Mutating a minibinder against a Ponticaulis TonB domain protein

The binder covers a mostly nonpolar patch formed by a short helix, the loop leading into it and part of a second helix. This surface belongs to a TonB C-terminal domain-containing protein from Ponticaulis.

Target sequence, possibly one domain of the protein: MTNIARRISILLTAALLALAPASAQDNEVSNEVRVVTHPHPIYPAVAALSGMEGRCLTKFRLLDYGATIIVDGVICSAPIFCLPSRNALQGAEFQVIDVEGTLTPGARDAIFYPFRFAQGDDMRDIPDEELVECEFPDSGETTS

Starting binder sequence: HELDPGSIPMEGLSPRSRARIKYLVQRGMREGGLTPEAEAELDRLFAPVLSAAERRMLMRQLRRELADMDRARRRASGEPPAR

Predicted structure:
């Protein structure tokens, strides 16, 4: 039982990793993404002090060699984690590179980045069904 | 600047103080903010592990985050479904 459960867990982890490479390998625009500065979300003080844990999954695009980050969506287990996750992406640094490792002006779409807000190593696994779409005010709106 | 909540030395507080902090913050989440009395108590509870400047930064962060949460909750529940 235990050994079989461990083998199944390893296979599931490997299968998840294999899905991303297979998707990126096609004859389409197959530019790669190099992370220069990893996104690091700030744990909200209210969540940290109240013992609230959660996770988010973000989806974004890169333009202009990776200099432009367009956040297409954020889903989170709780709304308090929405803005920290979006801000972490916008504070990160990426490069878009071709198959030879050279910076390219090509776009890279459908990049996913997960964020965990955990108080320790024993955070329960939050299924994707519990993640809800984040809502943001119009970021281009200016008050006058 | 903002205080990193992960860097607060919570182990320097008694279990009773940690439980009280948690309760006051959770109450603030339900009520959409902290009363002046709750802020004063939180300030006292953090005094053993945070400087006065750090406590002021933390209180500003808590107020802002609680207000943001309350606004989001009102939008989700106080606004009829958008048409």
């Amino acid at each position: 039982m235990t050994n079989i459960a461990r083998r199944i867990s390893i296979l599931l982890t490997a299968a998840l990793l294999a899905l991303a490479p297979a998707s990126a390998q096609d004859n389409e625009v197959s530019n790669e993404v190099r992370v220069v500065t990893h996104p690091h979300p700030i744990y909200p003080a209210v969540a940290a002090l109240s013992g609230m844990e959660g996770r988010c999954l973000t989806k974004f695009r890169l333009l202009d060699y990776g200099a432009t980050i367009i956040v297409d969506g954020v889903i989170c287990s709780a709304p308090i984690f929405c803005l920290p996750s979006r801000n972490a992406l916008q504070g990160a640094e990426f490069q878009v590179i071709d198959v030879e490792g050279t910076l390219t002006p090509g776009a890279r779409d459908a990049i996913f980045y997960p964020f965990r807000f955990a108080q320790g190593d024993d955070m329960r696994d939050i299924p994707d069904e519990e993640l809800v779409e984040c809502e943001f005010p119009d970021s281009g709106e200016t008050t006058s | 600047h903002e205080l990193d909540p992960g860097s607060i030395p919570m182990e320097g507080l008694s279990p009773r103080s940690r439980a009280r902090i948690k309760y006051l913050v959770q109450r603030g989440m339900r009520e959409g903010g902290l009363t002046p009395e709750a802020e004063a108590e939180l300030d006292r509870l953090f005094a053993p592990v945070l400087s006065a400047a750090e406590r002021r930064m933390l209180m500003r962060q808590l107020r802002r985050e609680l207000a943001d949460m309350d606004r989001a909750r009102r939008r989700a529940s106080g606004e009829p479904p958008a048409r």

All structures and binding outcomes here are predicted, not measured. Each design is made from and compared with the template, meaning the best design so far, initially the starting binder.

1. What does P5F/E65V do, given that loop residue Pro5 touches target Ala45, while Glu65 in helix 3 lies against target Pro44, Ala45 and Val46 and hydrogen-bonds to the backbone of the latter two? It is predicted to impair binding severely. Phe5 still meets Ala45, but Val65 keeps only the Val46 contact. The lost hydrogen bonds are the likely cause, though neither mutation is tested alone.

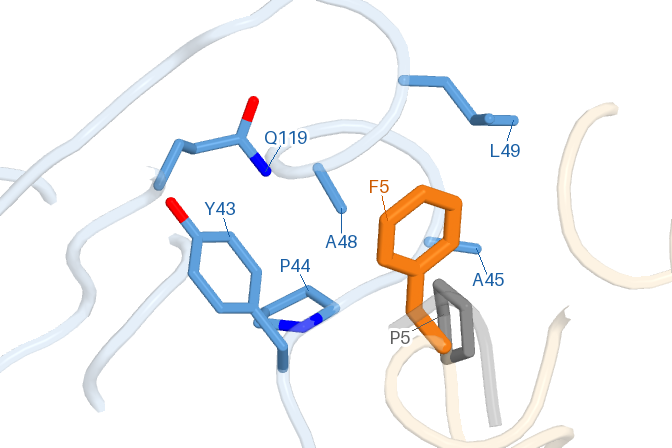
P5F near target Pro44, Ala45 and Ala48, with the old side chain gray, the new one orange and target residues blue. Here and below, any dashes link polar atoms that lie close in one sampled model; some don't hold up in repeat predictions, and the text doesn't count them.

2. Leu62 in helix 3 rests on target Ala45 and Val46, alongside Glu65. How does L62Q/E65Y fare? It is expected to reduce affinity greatly. No reliable binding pose emerges, plausibly because a nonpolar contact turns polar just as the carboxylate disappears.

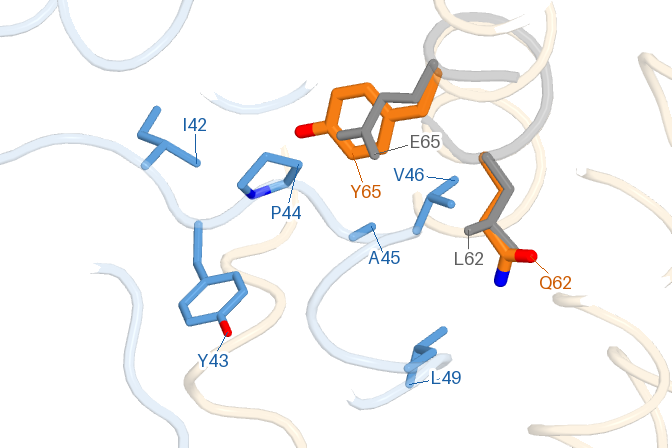
L62Q/E65Y laid onto the template's pose, near target Pro44, Ala45 and Val46.

3. Loop residue Met10 and helix 2 residue Phe46 touch target Leu49, while Met29 in helix 1 touches target Val46. What follows from M10L/M29L/F46H? The set is predicted to be harmless, without displacing the template. Both leucines only graze the target, His46 keeps the Leu49 contact, and binder Pro5 gains target Pro44. These positions appear to allow some variation.

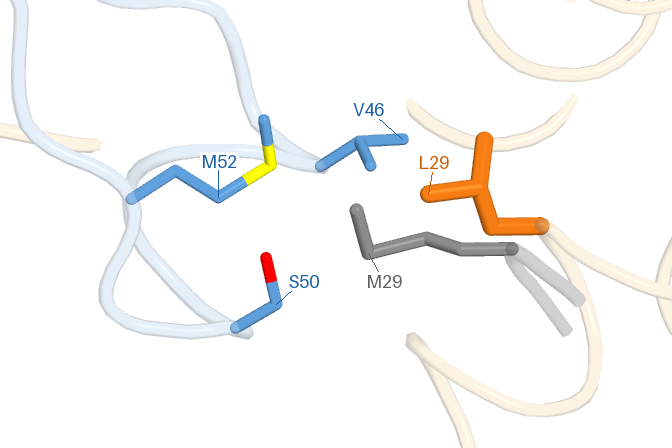
M29L beside target Val46, Ser50 and Met52.

4. Ile21 in helix 1 shares target Leu49 with binder Phe46. What happens with I21F/F46Y? Binding is predicted to diminish sharply, and the binder cannot be placed with confidence. The larger side chains may crowd the space that receives Leu49.

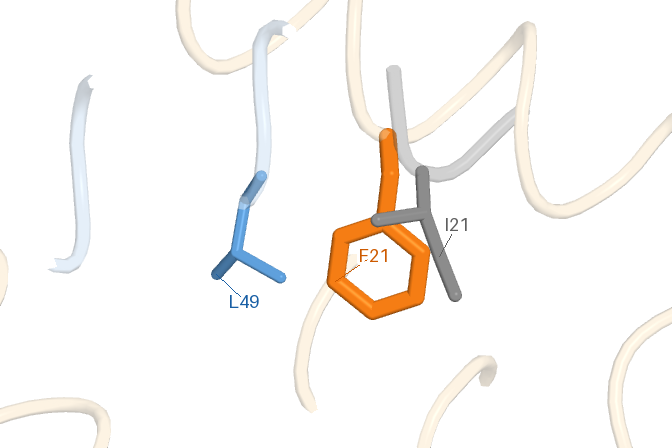
I21F beside target Leu49.

5. Val25 in helix 1 contacts target Val46, Leu49 and Ser50. What comes of V25I/E65L, which also replaces the hydrogen-bonding glutamate? The pair is computed to be unfavorable. Ile25 loses Leu49, and Leu65 touches the same residues as glutamate but cannot form its hydrogen bonds. Packing alone seems insufficient at position 65, although Ile25 may share the blame.

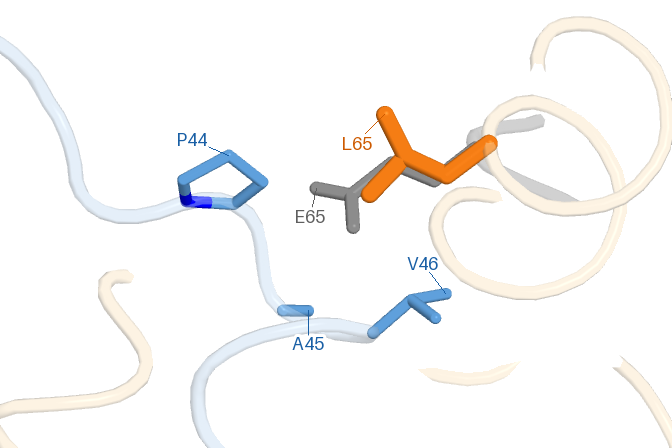
E65L beside target Pro44, Ala45 and Val46.

6. Lys22 in helix 1 lies against target Ser50, whereas binder loop residues Gly33 and Ala82 have no lasting target contact. Does K22R/G33E/A82R matter? Affinity is expected to stay about level, so the template stands. Arg22 keeps the Ser50 contact, as suits another long, basic side chain, and the loop positions remain uninvolved.

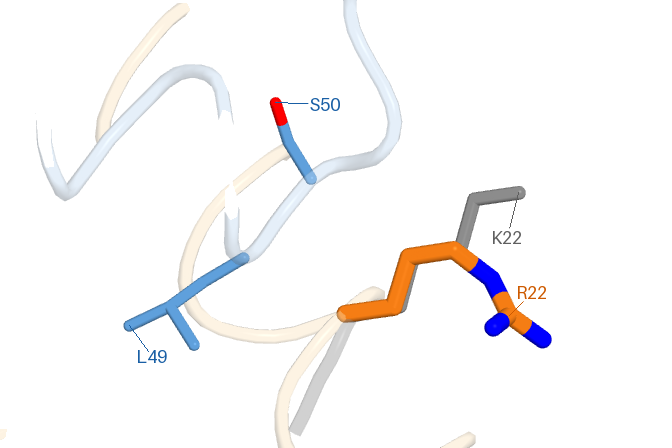
K22R beside target Leu49 and Ser50.

7. What is the effect of I21F/K22Y/F46L, where Ile21 and Phe46 touch target Leu49 and Lys22 touches target Ser50? It is predicted to be very harmful, leaving no dependable pose. Phe21 is shared with design 4, which suggests that a ring fits poorly there, but the accompanying mutations prevent a firm assignment.

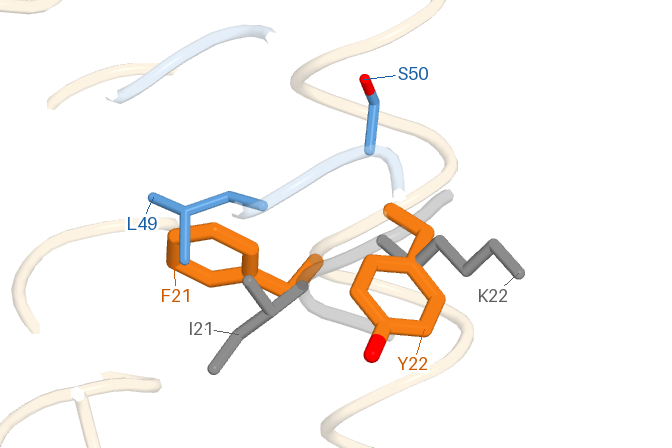
I21F/K22Y beside target Leu49 and Ser50.

8. Leu66 in helix 3 touches target Val46, next to the backbone hydrogen bonds made by Glu65. How does E65T/L66F compare? It is predicted to impair binding. Both new residues contact Val46, and Thr65 also meets target Ile80, but the hydrogen bonds are gone. Threonine is polar yet probably too short to replace them.

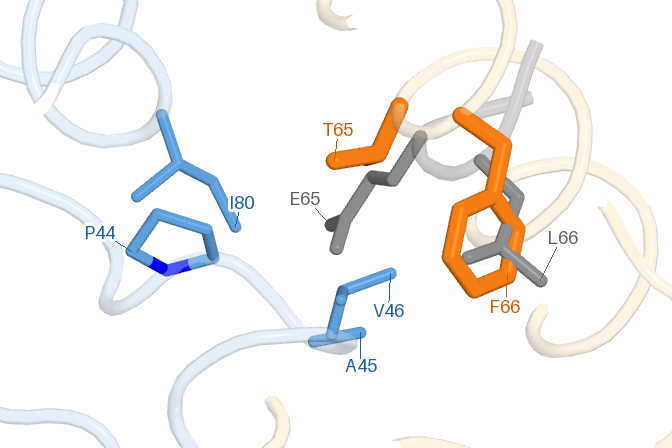
E65T/L66F near target Ala45, Val46 and Ile80.

9. Along helix 3, Gln61 brushes target Ala45, Leu66 touches target Val46 and Met69 touches target Ile80. What does Q61R/L66I/M69F bring? It is expected to reduce affinity. Each new side chain contacts the same partner, but the binder shifts and its Gln26 loses a hydrogen bond to the backbone of target Ser50. Reshaping one helix apparently disturbs a contact made by another.

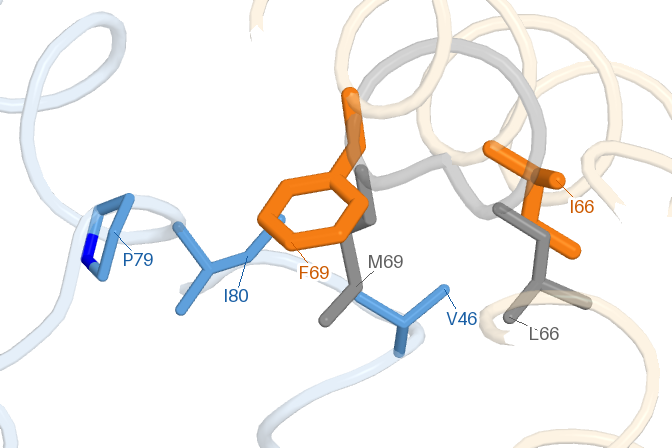
L66I/M69F near target Val46, Pro79 and Ile80.

10. Loop residue Glu2 grazes target Ile42, and Glu65 bonds to the target backbone at Ala45 and Val46. What if both change, in E2K/E65L? The result is computed to be strongly unfavorable, with no trustworthy pose. As in design 5, leucine cannot supply the hydrogen bonds, and Lys2 may add a penalty of its own.

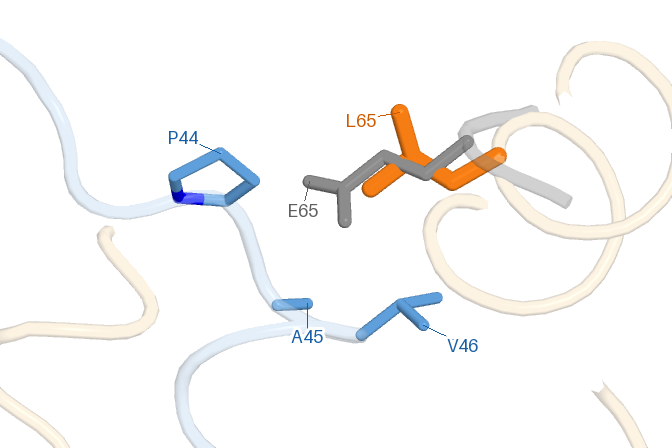
E65L with target Pro44, Ala45 and Val46.

11. Glu11 in a loop and Met59 in helix 3 make no consistent target contact, while Lys22 meets target Ser50. Where does E11S/K22R/M59L lead? It is predicted to be neutral, and is not kept. Arg22 now hydrogen-bonds to the Ser50 backbone, but the added bond brings no evident benefit.

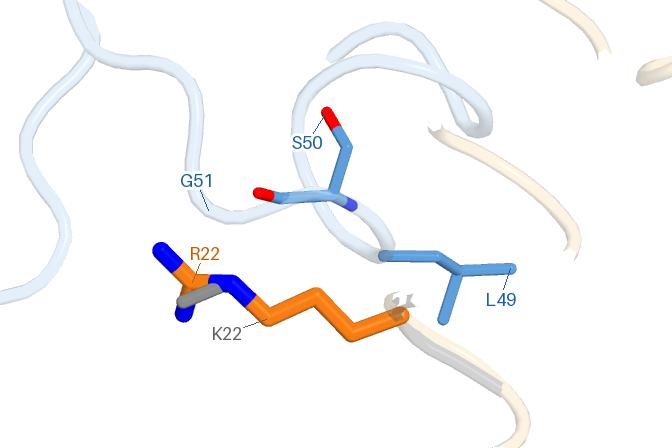
K22R near target Leu49, Ser50 and Gly51, with the old binder laid onto the new pose.

12. Glu2 only skims target Ile42, as helix 3 residue Leu58 does target Ala45. What results from E2R/L58F? Predicted binding is essentially unchanged, and the template stays. Phe58 settles against target Ala45 and Leu49, and binder Met29 gains target Ser50, but Arg2 has no stable partner. Gains and losses may cancel.

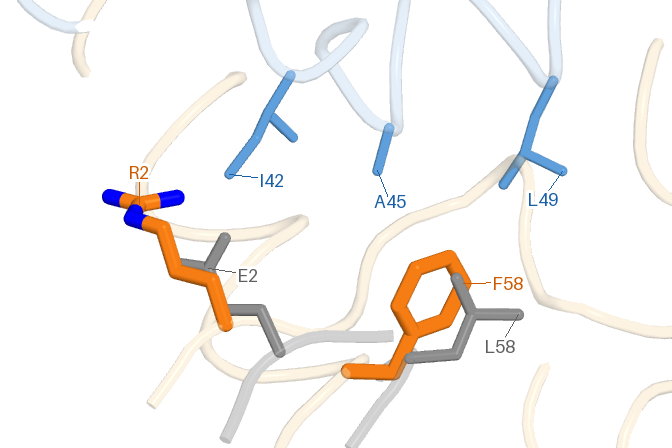
E2R/L58F near target Ile42, Ala45 and Leu49.

13. What about E2I/D68M, which replaces Glu2, in faint contact with target Ile42, and Asp68, a helix 3 residue without a regular partner? It is predicted to improve binding and becomes the template. Ile2 packs against Ile42, and Met68 lightly touches target Ile80. Nonpolar side chains probably suit these isoleucines better than acids do, though neither mutation can be credited separately.

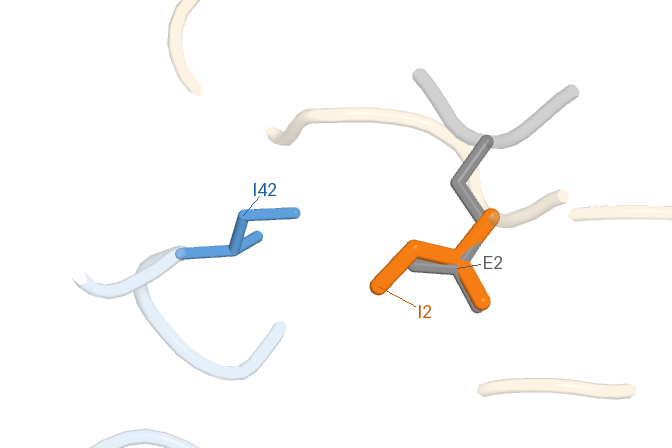
E2I beside target Ile42.

14. In this template, Gln26 in helix 1 hydrogen-bonds to target Ser50, and Glu65 touches target Ile80 as well as its earlier partners. How does Q26N/E65R perform? It is predicted to diminish binding greatly. Asn26 hardly reaches Ser50 and Arg65 retains only target Val46, so both positions lose their hydrogen bonds, the likely cause. Binder Asp4 gains a bond to the backbone of target Tyr43, but binder Ile2 and Ala72 leave target Ile42 and Pro79, and binder Arg75 loses its salt bridge to target Glu135.

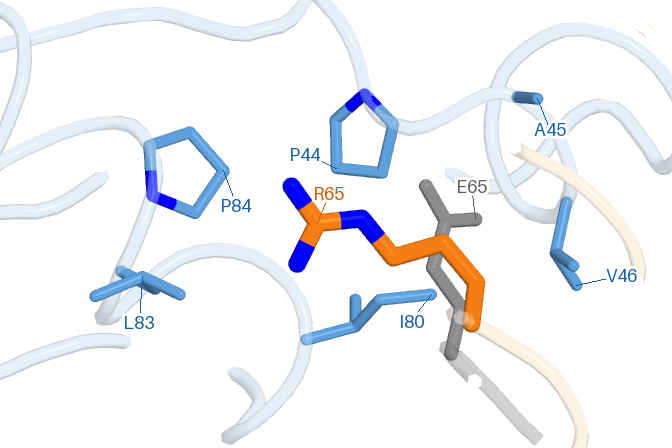
E65R near target Pro44, Ala45, Val46 and Ile80.

15. Ile21 and Leu58 both now rest on target Leu49, while Glu65 holds the target backbone. What does I21Y/L58I/E65I do? It is expected to reduce affinity drastically, and no convincing pose is found. A ring at position 21 and loss of Glu65 are both suspects from earlier designs, but their effects cannot be separated here.

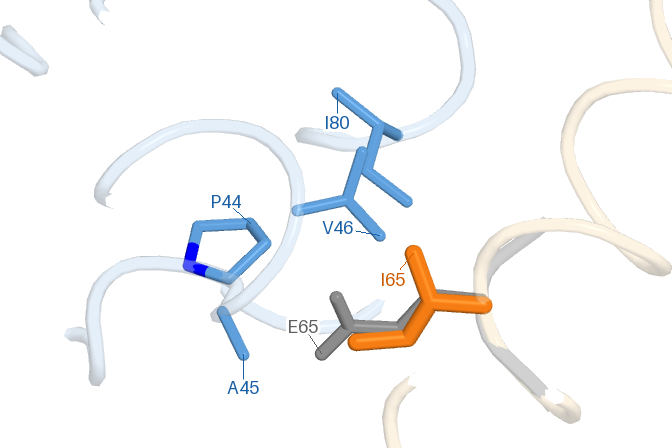
E65I laid onto the template's pose, near target Pro44, Ala45, Val46 and Ile80.

16. Met29 touches target Val46, whereas Gly12 in a loop and Met57 in helix 3 lack persistent target contacts. How does G12K/M29I/M57I turn out? It is predicted to boost binding and is carried forward. Ile29 keeps Val46, and Lys12 and Ile57 stay off the interface. Binder Met68 gains target Pro79 and binder Met69 gains target Met52, while binder Leu62 loses target Leu49. Subtle repacking may be responsible, but the contacts do not reveal which mutation matters.

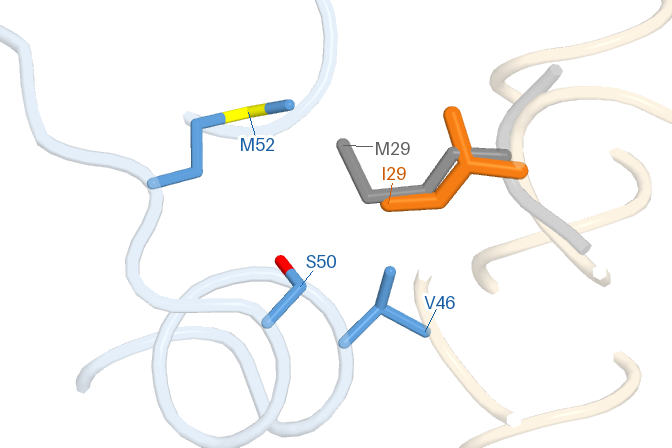
M29I beside target Val46, Ser50 and Met52.

The best design overall is design 16, which carries E2I/G12K/M29I/M57I/D68M and is predicted to bind better than the start: HILDPGSIPMEKLSPRSRARIKYLVQRGIREGGLTPEAEAELDRLFAPVLSAAERRILMRQLRRELAMMDRARRRASGEPPAR

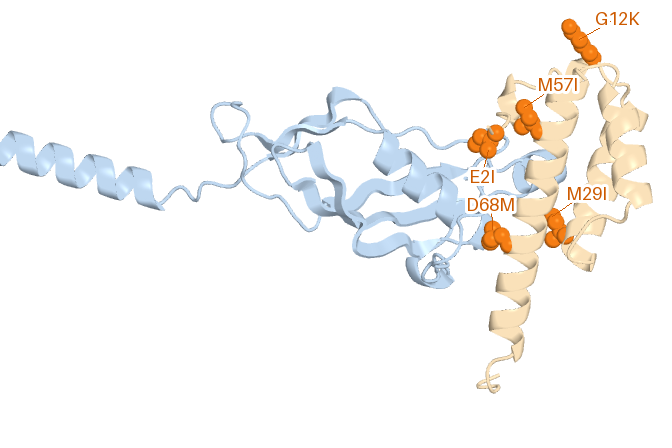
The final complex, with the target pale blue, the binder pale orange and side chains that differ from the start as orange spheres.

The predictions favor a binder that surrounds target Val46 and Leu49 with nonpolar side chains and hydrogen-bonds to the nearby backbone. Binder Glu65 is the clearest preference: every design replacing it fares worse, always with other mutations present, probably because its carboxylate caps the backbone amides of target Ala45 and Val46 at the start of their helix. Binder Gln26 supplies the polar contact at target Ser50. Between these points, aliphatic residues at binder positions 21, 25, 29, 62 and 66 carry the packing, supported by Met10 and Phe46.

At the edges, the predictions favor binder Ile2 against target Ile42 and methionines at 68 and 69 around target Pro79, Ile80 and Met52, with binder Arg75 paired to target Glu135. They argue against replacing Glu65 and, more tentatively, against placing an aromatic ring at position 21, shortening Gln26 or reshaping helix 3 in ways that shift the pose.